The target is a DUF2808 domain-containing protein from Cyanophyceae.

Target sequence: MPPLLTAILLAGIAAPAHSYELQLKNPEFHYFNAQGSHEVTTNIPLCKGDSYGWLIQLENPPSQLTWREEFRPSGERYEKVTNGIAARWNNSSWSGPSITTVQTVAPDDGWLSYIRPINPNMSPGFYRIDVYVGESVAHFRIELLSCG

Starting nanobody, numbered sequentially along the chain: QVQLVESGGGLVQAGDSLRLSCAASGRTSSIVATAWFRQAPGKEREFVAAIFKHFNRPYYADSVRGRFTISKDNAKNTVNLRMNSLKSEDTAIYYCAANVDRMSGDDQGESAYDYWGQGTQVTVSS

Predicted structure:
């Protein structure tokens, strides 16, 4: 029994009903070409001007919620992430090899999404992105590739 | 199948604003991407802006970023292009285009779009 679900529910938090009612489904990862096309993929070329990000559907979404993204190198092929991150976007911060982003949003018809521009100075390699919505989490494993 | 009809084109002065609309009909729930392209006389058709289903961050060509805004109105099944600070080089026929399938990494630019409108002329005089 996850104590977090029970404890949060019993605490009567006035914010949305937390994680025990938030079912994450249909997670997808996308790459966006600056020429107007996109691809559902976890293989992301580090081409300046392009973007990438995730899309997650919520079952029974609240009117407003906070999600947290942890973006870090894979344990098997670690590379320094912050050397390639030139700009802070929105509520992102750096802590060791991990980049944390936090946003409070109203879901778009039950969907959450987040897109970031390519930073071509990031090291190619394997990365993990974990998206927490309450006690629920979606996991993405991606590969950043040299442009070309 | 999907039908697209553009409207809002016309003759304006440099520095003016203009709003284009793209009304979609048919199986509009299957649209996964809507974009604007433009073609100036003697030039190839070029990408202007795109919006993707369920994503709230549109894409813009460098030449229009900061001046143009693409947005969608799901209730009216329309995608709009607000064009501010128009320049003579924005003169072109503007086309609305839609894709109803997932795009592959091999599809680039206009080849990624299945349905096209007839176009609407925008002329910016100095």
């Amino acid at each position: 029994m996850p104590p977090l679900l029970t404890a949060i529910l019993l605490a009567g938090i006035a914010a949305p009903a937390h994680s025990y009612e938030l079912q994450l489904k249909n997670p997808e990862f996308h790459y966006f070409n600056a020429q107007g096309s996109h691809e559902v993929t976890t293989n992301i070329p580090l081409c300046k001007g392009d973007s990438y990000g995730w899309l997650i559907q919520l079952e029974n979404p609240p009117s407003q919620l906070t999600w947290r993204e942890e973006f870090r190198p894979s344990g098997e092929r670690y590379e320094k992430v912050t050397n390639g991150i030139a700009a802070r976007w929105n509520n992102s911060s750096w802590s060791g090899p991990s980049i944390t982003t936090v946003q409070t949003v109203a879901p778009d018809d039950g969907w959450l999404s987040y897109i970031r521009p390519i930073n071509p100075n990031m090291s190619p390699g394997f990365y993990r992105i974990d998206v927490y919505v309450g006690e629920s989490v979606a996991h993405f494993r991606i590969e950043l590739l040299s442009c070309g | 199948q999907v039908q697209l009809v553009e409207s809002g084109g016309g003759l304006v002065q440099a520095g003016d604003s203009l709003r284009l609309s793209c009304a979609a009909s048919g199986r509009t729930s299957s649209i996964v991407a809507t974009a604007w392209f433009r073609q100036a006389p003697g030039k190839e058709r070029e990408f202007v802006a795109a919006i993707f289903k369920h994503f709230n961050r549109p894409y813009y060509a460098d030449s229009v970023r900061g001046r143009f805004t693409i947005s969608k109105d799901n209730a009216k099944n329309t995608v709009n292009l607000r064009m501010n600070s128009l320049k003579s080089e924005d003169t072109a026929i503007y086309y609305c285009a839609a894709n109803v399938d997932r795009m592959s990494g091999d599809d680039q630019g206009e080849s990624a779009y299945d349905y096209w409108g007839q176009g609407t002329q925008v002329t910016v005089s100095s």

All structures and effects here come from a model that predicts and rates the interface, not from measurement.

Step 1 combines F52N, F55Y and Y59F in CDR2 with G109Y in CDR3, and is expected to reduce affinity sharply. In the parent sequence (the best design so far), all three CDR2 rings rest against target F32, and F55 also reaches target W54, L55 and I115. The variant cannot be placed reliably and is dropped. Disruption of this hydrophobic cluster is a plausible cause, though no substitution is isolated.

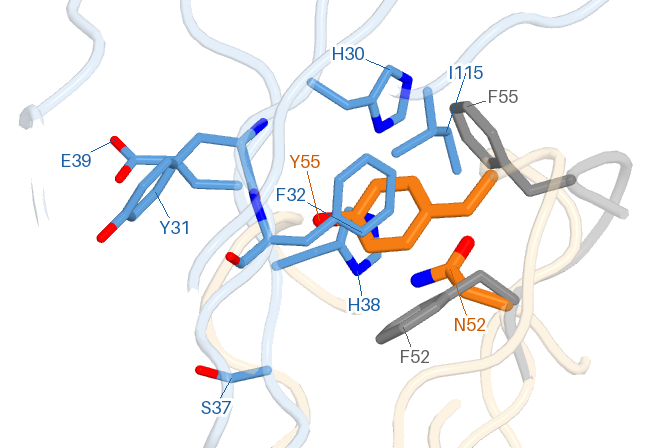
F55Y and F52N overlaid on the parent's pose near target H30, F32, H38 and I115, with old side chains gray, new ones orange and target residues blue. Here and below, any dashes link polar atoms that lie close in one sampled model; the discussion ignores those that don't recur across predictions.

Step 2, F55V with M103V in CDR3, is expected to reduce affinity. Valines replace the broadly engaged F55 ring and a methionine lying against target S37. No dependable pose emerges to show which change matters, and the parent sequence stays.

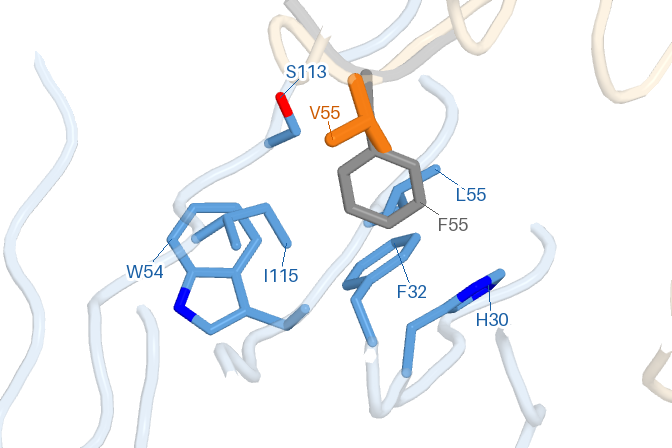
F55V with target H30, F32, L55 and I115.

Step 3 makes D107V in CDR3, which is expected to enhance affinity and is kept. The aspartate only grazes target S37, whereas valine sits against target G36, where an uncharged group may be easier to bury. The binder also shifts: H54 and Y59 gain hydrogen bonds to target S113 and N33, respectively, while framework F47 leaves target Q35 and G36.

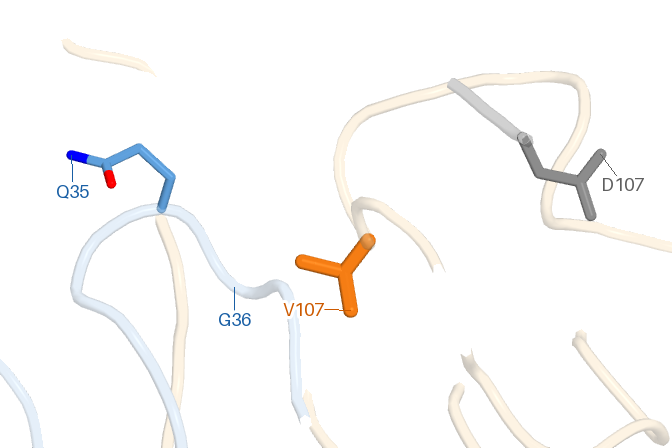
D107V near target Q35 and G36, with the old binder overlaid on the new pose.

Step 4 pairs V32F in CDR1 with F55V, and enhanced affinity is expected. Binder position 32, previously without a stable contact, now lays a ring against target H30, F32 and H38, while V55 retains target F32 and I115. The new ring may take over surface that the old one vacates. Binder R57 also gains a hydrogen bond to the target G49 backbone. Both substitutions carry forward.

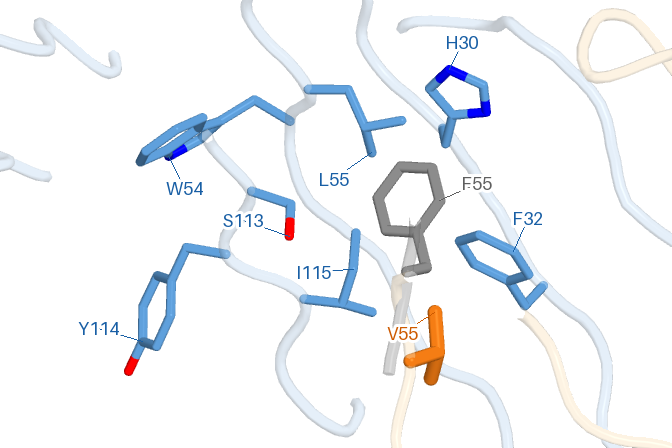
F55V among target H30, F32, W54 and I115.

Step 5 introduces T28I in CDR1 and G105F in CDR3; the pair is expected to reduce affinity and is discarded. Position 28 has no lasting contact either way. F105 keeps the backbone hydrogen bond with target H38 and adds packing there, but binder M103 loses its backbone bond and packing with target V40. The added bulk may disturb the loop's fit along this strand.

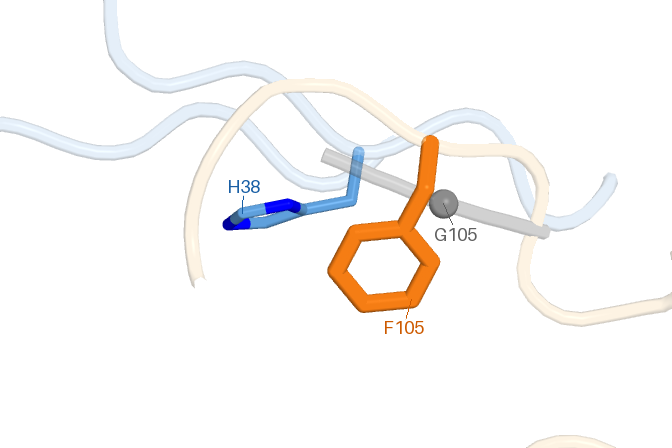
G105F beside target H38.

In step 6, R57V and M103R are expected to leave affinity about unchanged. V57 gives up the hydrogen bond to target G49, while R103 keeps its contacts with target V40 and adds a salt bridge to target E28. The loss and gain may cancel. Neither substitution is retained.

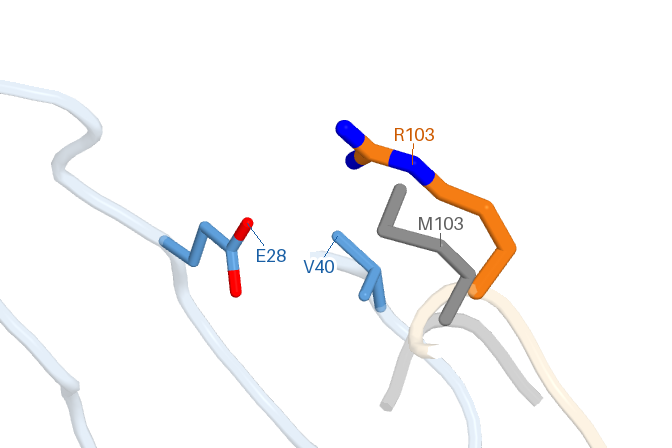
M103R with target E28 and V40.

Step 7 makes R57Q alone, and a large reduction in affinity is expected. Glutamine only brushes target F32, S51 and I115, and the bond to the target G49 backbone disappears, as does packing between binder R102 and target E28. Arginine's reach probably matters here unless another change compensates. The parent sequence stands.

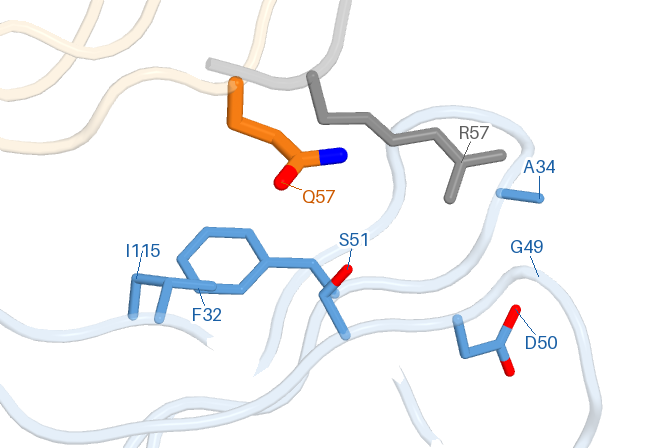
R57Q near target F32, G49, S51 and I115.

Step 8, F52L with R57G, is expected to reduce affinity greatly and is set aside. It removes both the ring lying against target F32 and H38 and the side chain that reaches target G49. Either loss could contribute, but the variant's placement is too uncertain to tell.

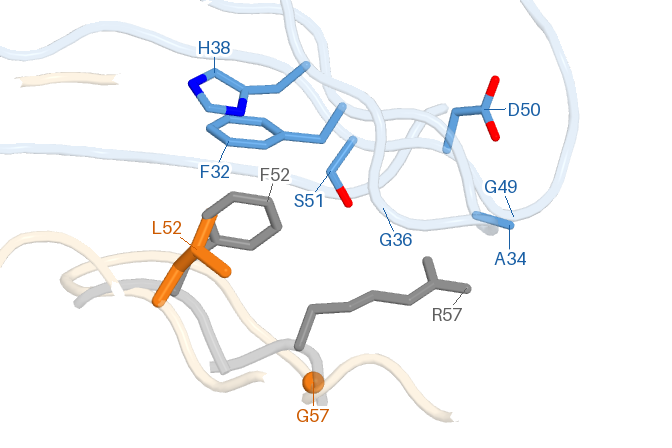
F52L and R57G with target F32, H38, G49 and S51.

Step 9 brings S104R and D106N into CDR3, a combination expected to enhance affinity. N106 settles against target G36 and S37, which the aspartate only skims, while R104 touches target E39 less than serine does. Binder H54 also gains a hydrogen bond to target D108. Both substitutions make the loop more positive, which may suit the nearby acidic E39, and both join the parent sequence.

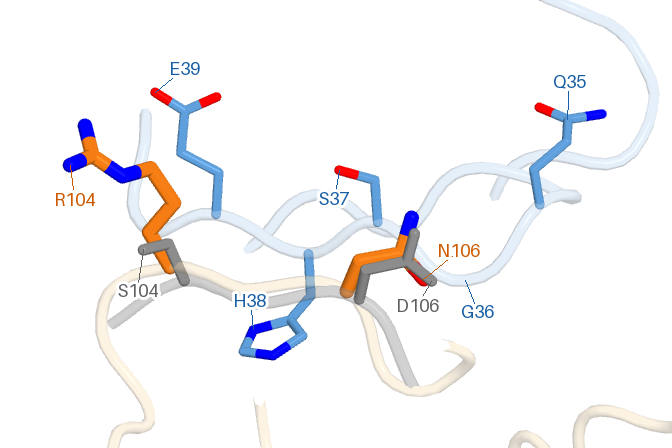
D106N and S104R along target Q35 to E39.

In step 10, F32L and R102S together are expected to reduce affinity severely. In the parent, binder F32 contacts target H30 and H38, and R102 lies against target W111 while forming a salt bridge with target E28. Leucine lacks the flat ring and serine the length and charge, which may explain why no reliable pose is found. Neither is kept.

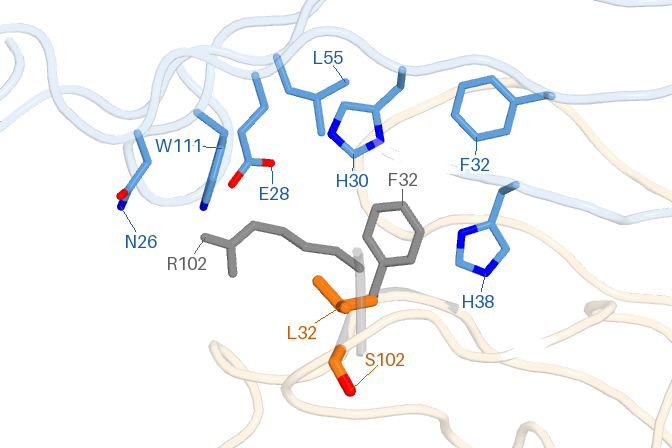
R102S and F32L overlaid on the parent's pose near target E28, H30, H38 and W111.

Step 11 combines F52Y, Y59A, R102Q and G105L, with much reduced affinity expected. The set alters the ring beside target F32 and H38, removes the tyrosine spanning target N33 to G36, neutralizes the partner of target E28 and adds bulk at the backbone bond with target H38. The pose is uncertain and the effects cannot be separated, so the cause stays open. The parent sequence remains.

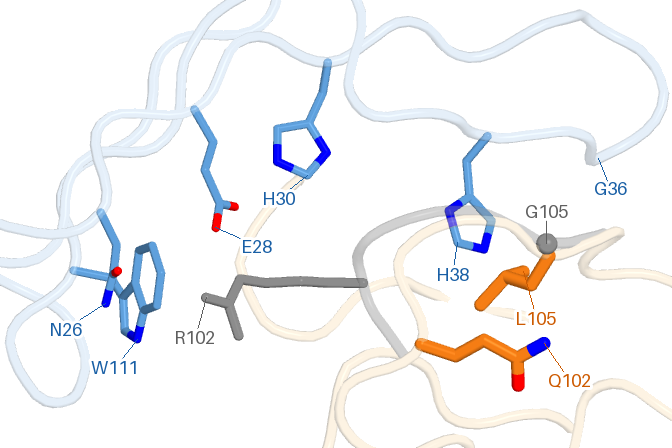
R102Q and G105L overlaid on the parent's pose near target E28, H38 and W111.

Step 12 makes H54L in CDR2, with little change in affinity expected. Leucine trades the hydrogen bond to target D108 for packing against target L55, keeping contact with target W111 and its own backbone bond to target S113. The exchange appears roughly even and is not adopted at this step.

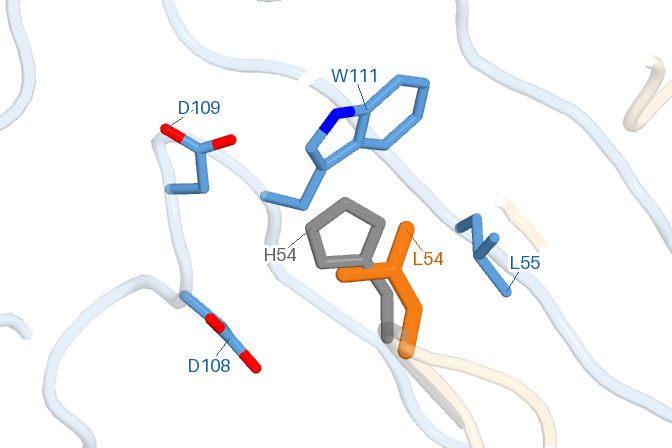
H54L with target L55, D108 and W111.

Step 13 joins K53R and H54L in CDR2 with M103V and Q108R in CDR3, and is expected to enhance affinity. R53 preserves the salt bridge to target D109, L54 behaves as in step 12, and R108 maintains the contacts with target Q35. V103 keeps the backbone bond to target V40 but loses the packing. These contacts do not explain the gain. All four substitutions carry forward.

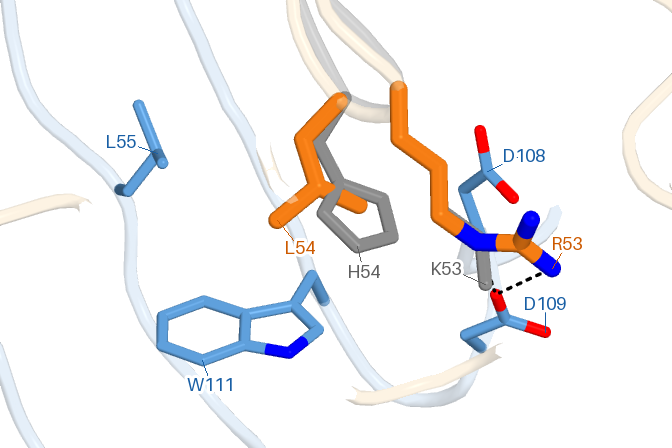
H54L and K53R near target L55, D108, D109 and W111.

Step 14, D101N in CDR3, is expected to leave affinity essentially as it is. Both residues make only glancing contact with target H38, so this charge seems to matter little. The parent sequence keeps D101.

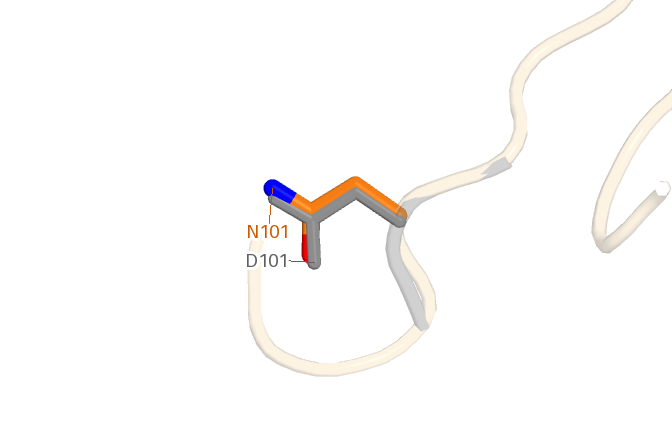
D101N, with no target residue close enough to be drawn.

Step 15 pairs R57V with G109N, which is expected to reduce affinity markedly. V57 touches target F32 and I115 but cannot make arginine's hydrogen bonds to target G49 and S51, and binder F32 and F52 lose some of their packing. Position 109 has no stable contact before or after. R57V, here without the possible compensation of M103R, is the likelier cause, though it is not isolated. Both are dropped.

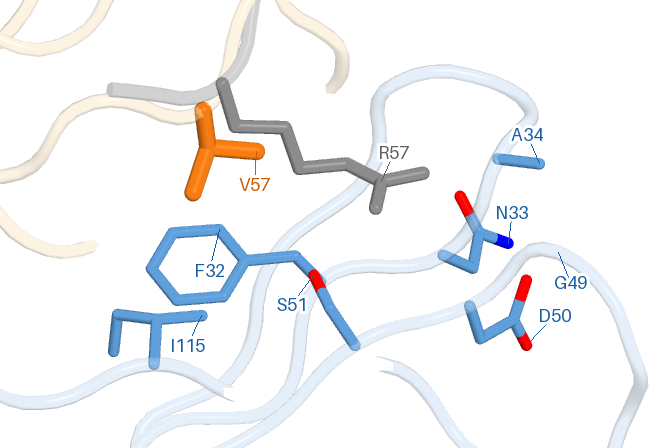
R57V near target F32, G49, S51 and I115.

The best design is that of step 13, carrying V32F, K53R, H54L, F55V, M103V, S104R, D106N, D107V and Q108R. Its interface is modelled with confidence, and its affinity is expected to be greatly enhanced over the start.

Final sequence: QVQLVESGGGLVQAGDSLRLSCAASGRTSSIFATAWFRQAPGKEREFVAAIFRLVNRPYYADSVRGRFTISKDNAKNTVNLRMNSLKSEDTAIYYCAANVDRVRGNVRGESAYDYWGQGTQVTVSS

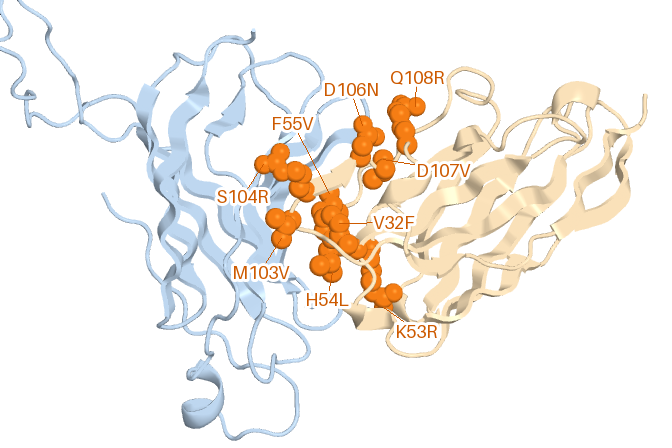
The final complex, with the target pale blue, the binder pale orange and side chains that differ from the start as orange spheres.

The predictions favor aromatic rings at binder positions 32 and 52, covering target H30, F32 and H38. With those present, valine suffices at 55, and 54 accepts histidine or leucine. Around this core they favor a long hydrogen-bond donor, arginine, at 57 for target G49 and S51, tyrosine at 59 along target N33 to G36, and positive side chains at 53, 102 and 104 facing target D109, E28 and E39, respectively.

In CDR3, the backbone at 103, 105 and 107 pairs with target V40, H38 and G36. Position 103 tolerates several side chains in combination with other changes, while glycine is favored at 105 and uncharged residues at 106 and 107. The clearest change to avoid is shortening R57 without compensation. Bulk at 105, loss of the rings at 32, 52 or 59, and loss of the charge at 102 also fare poorly, although each is seen only alongside other substitutions.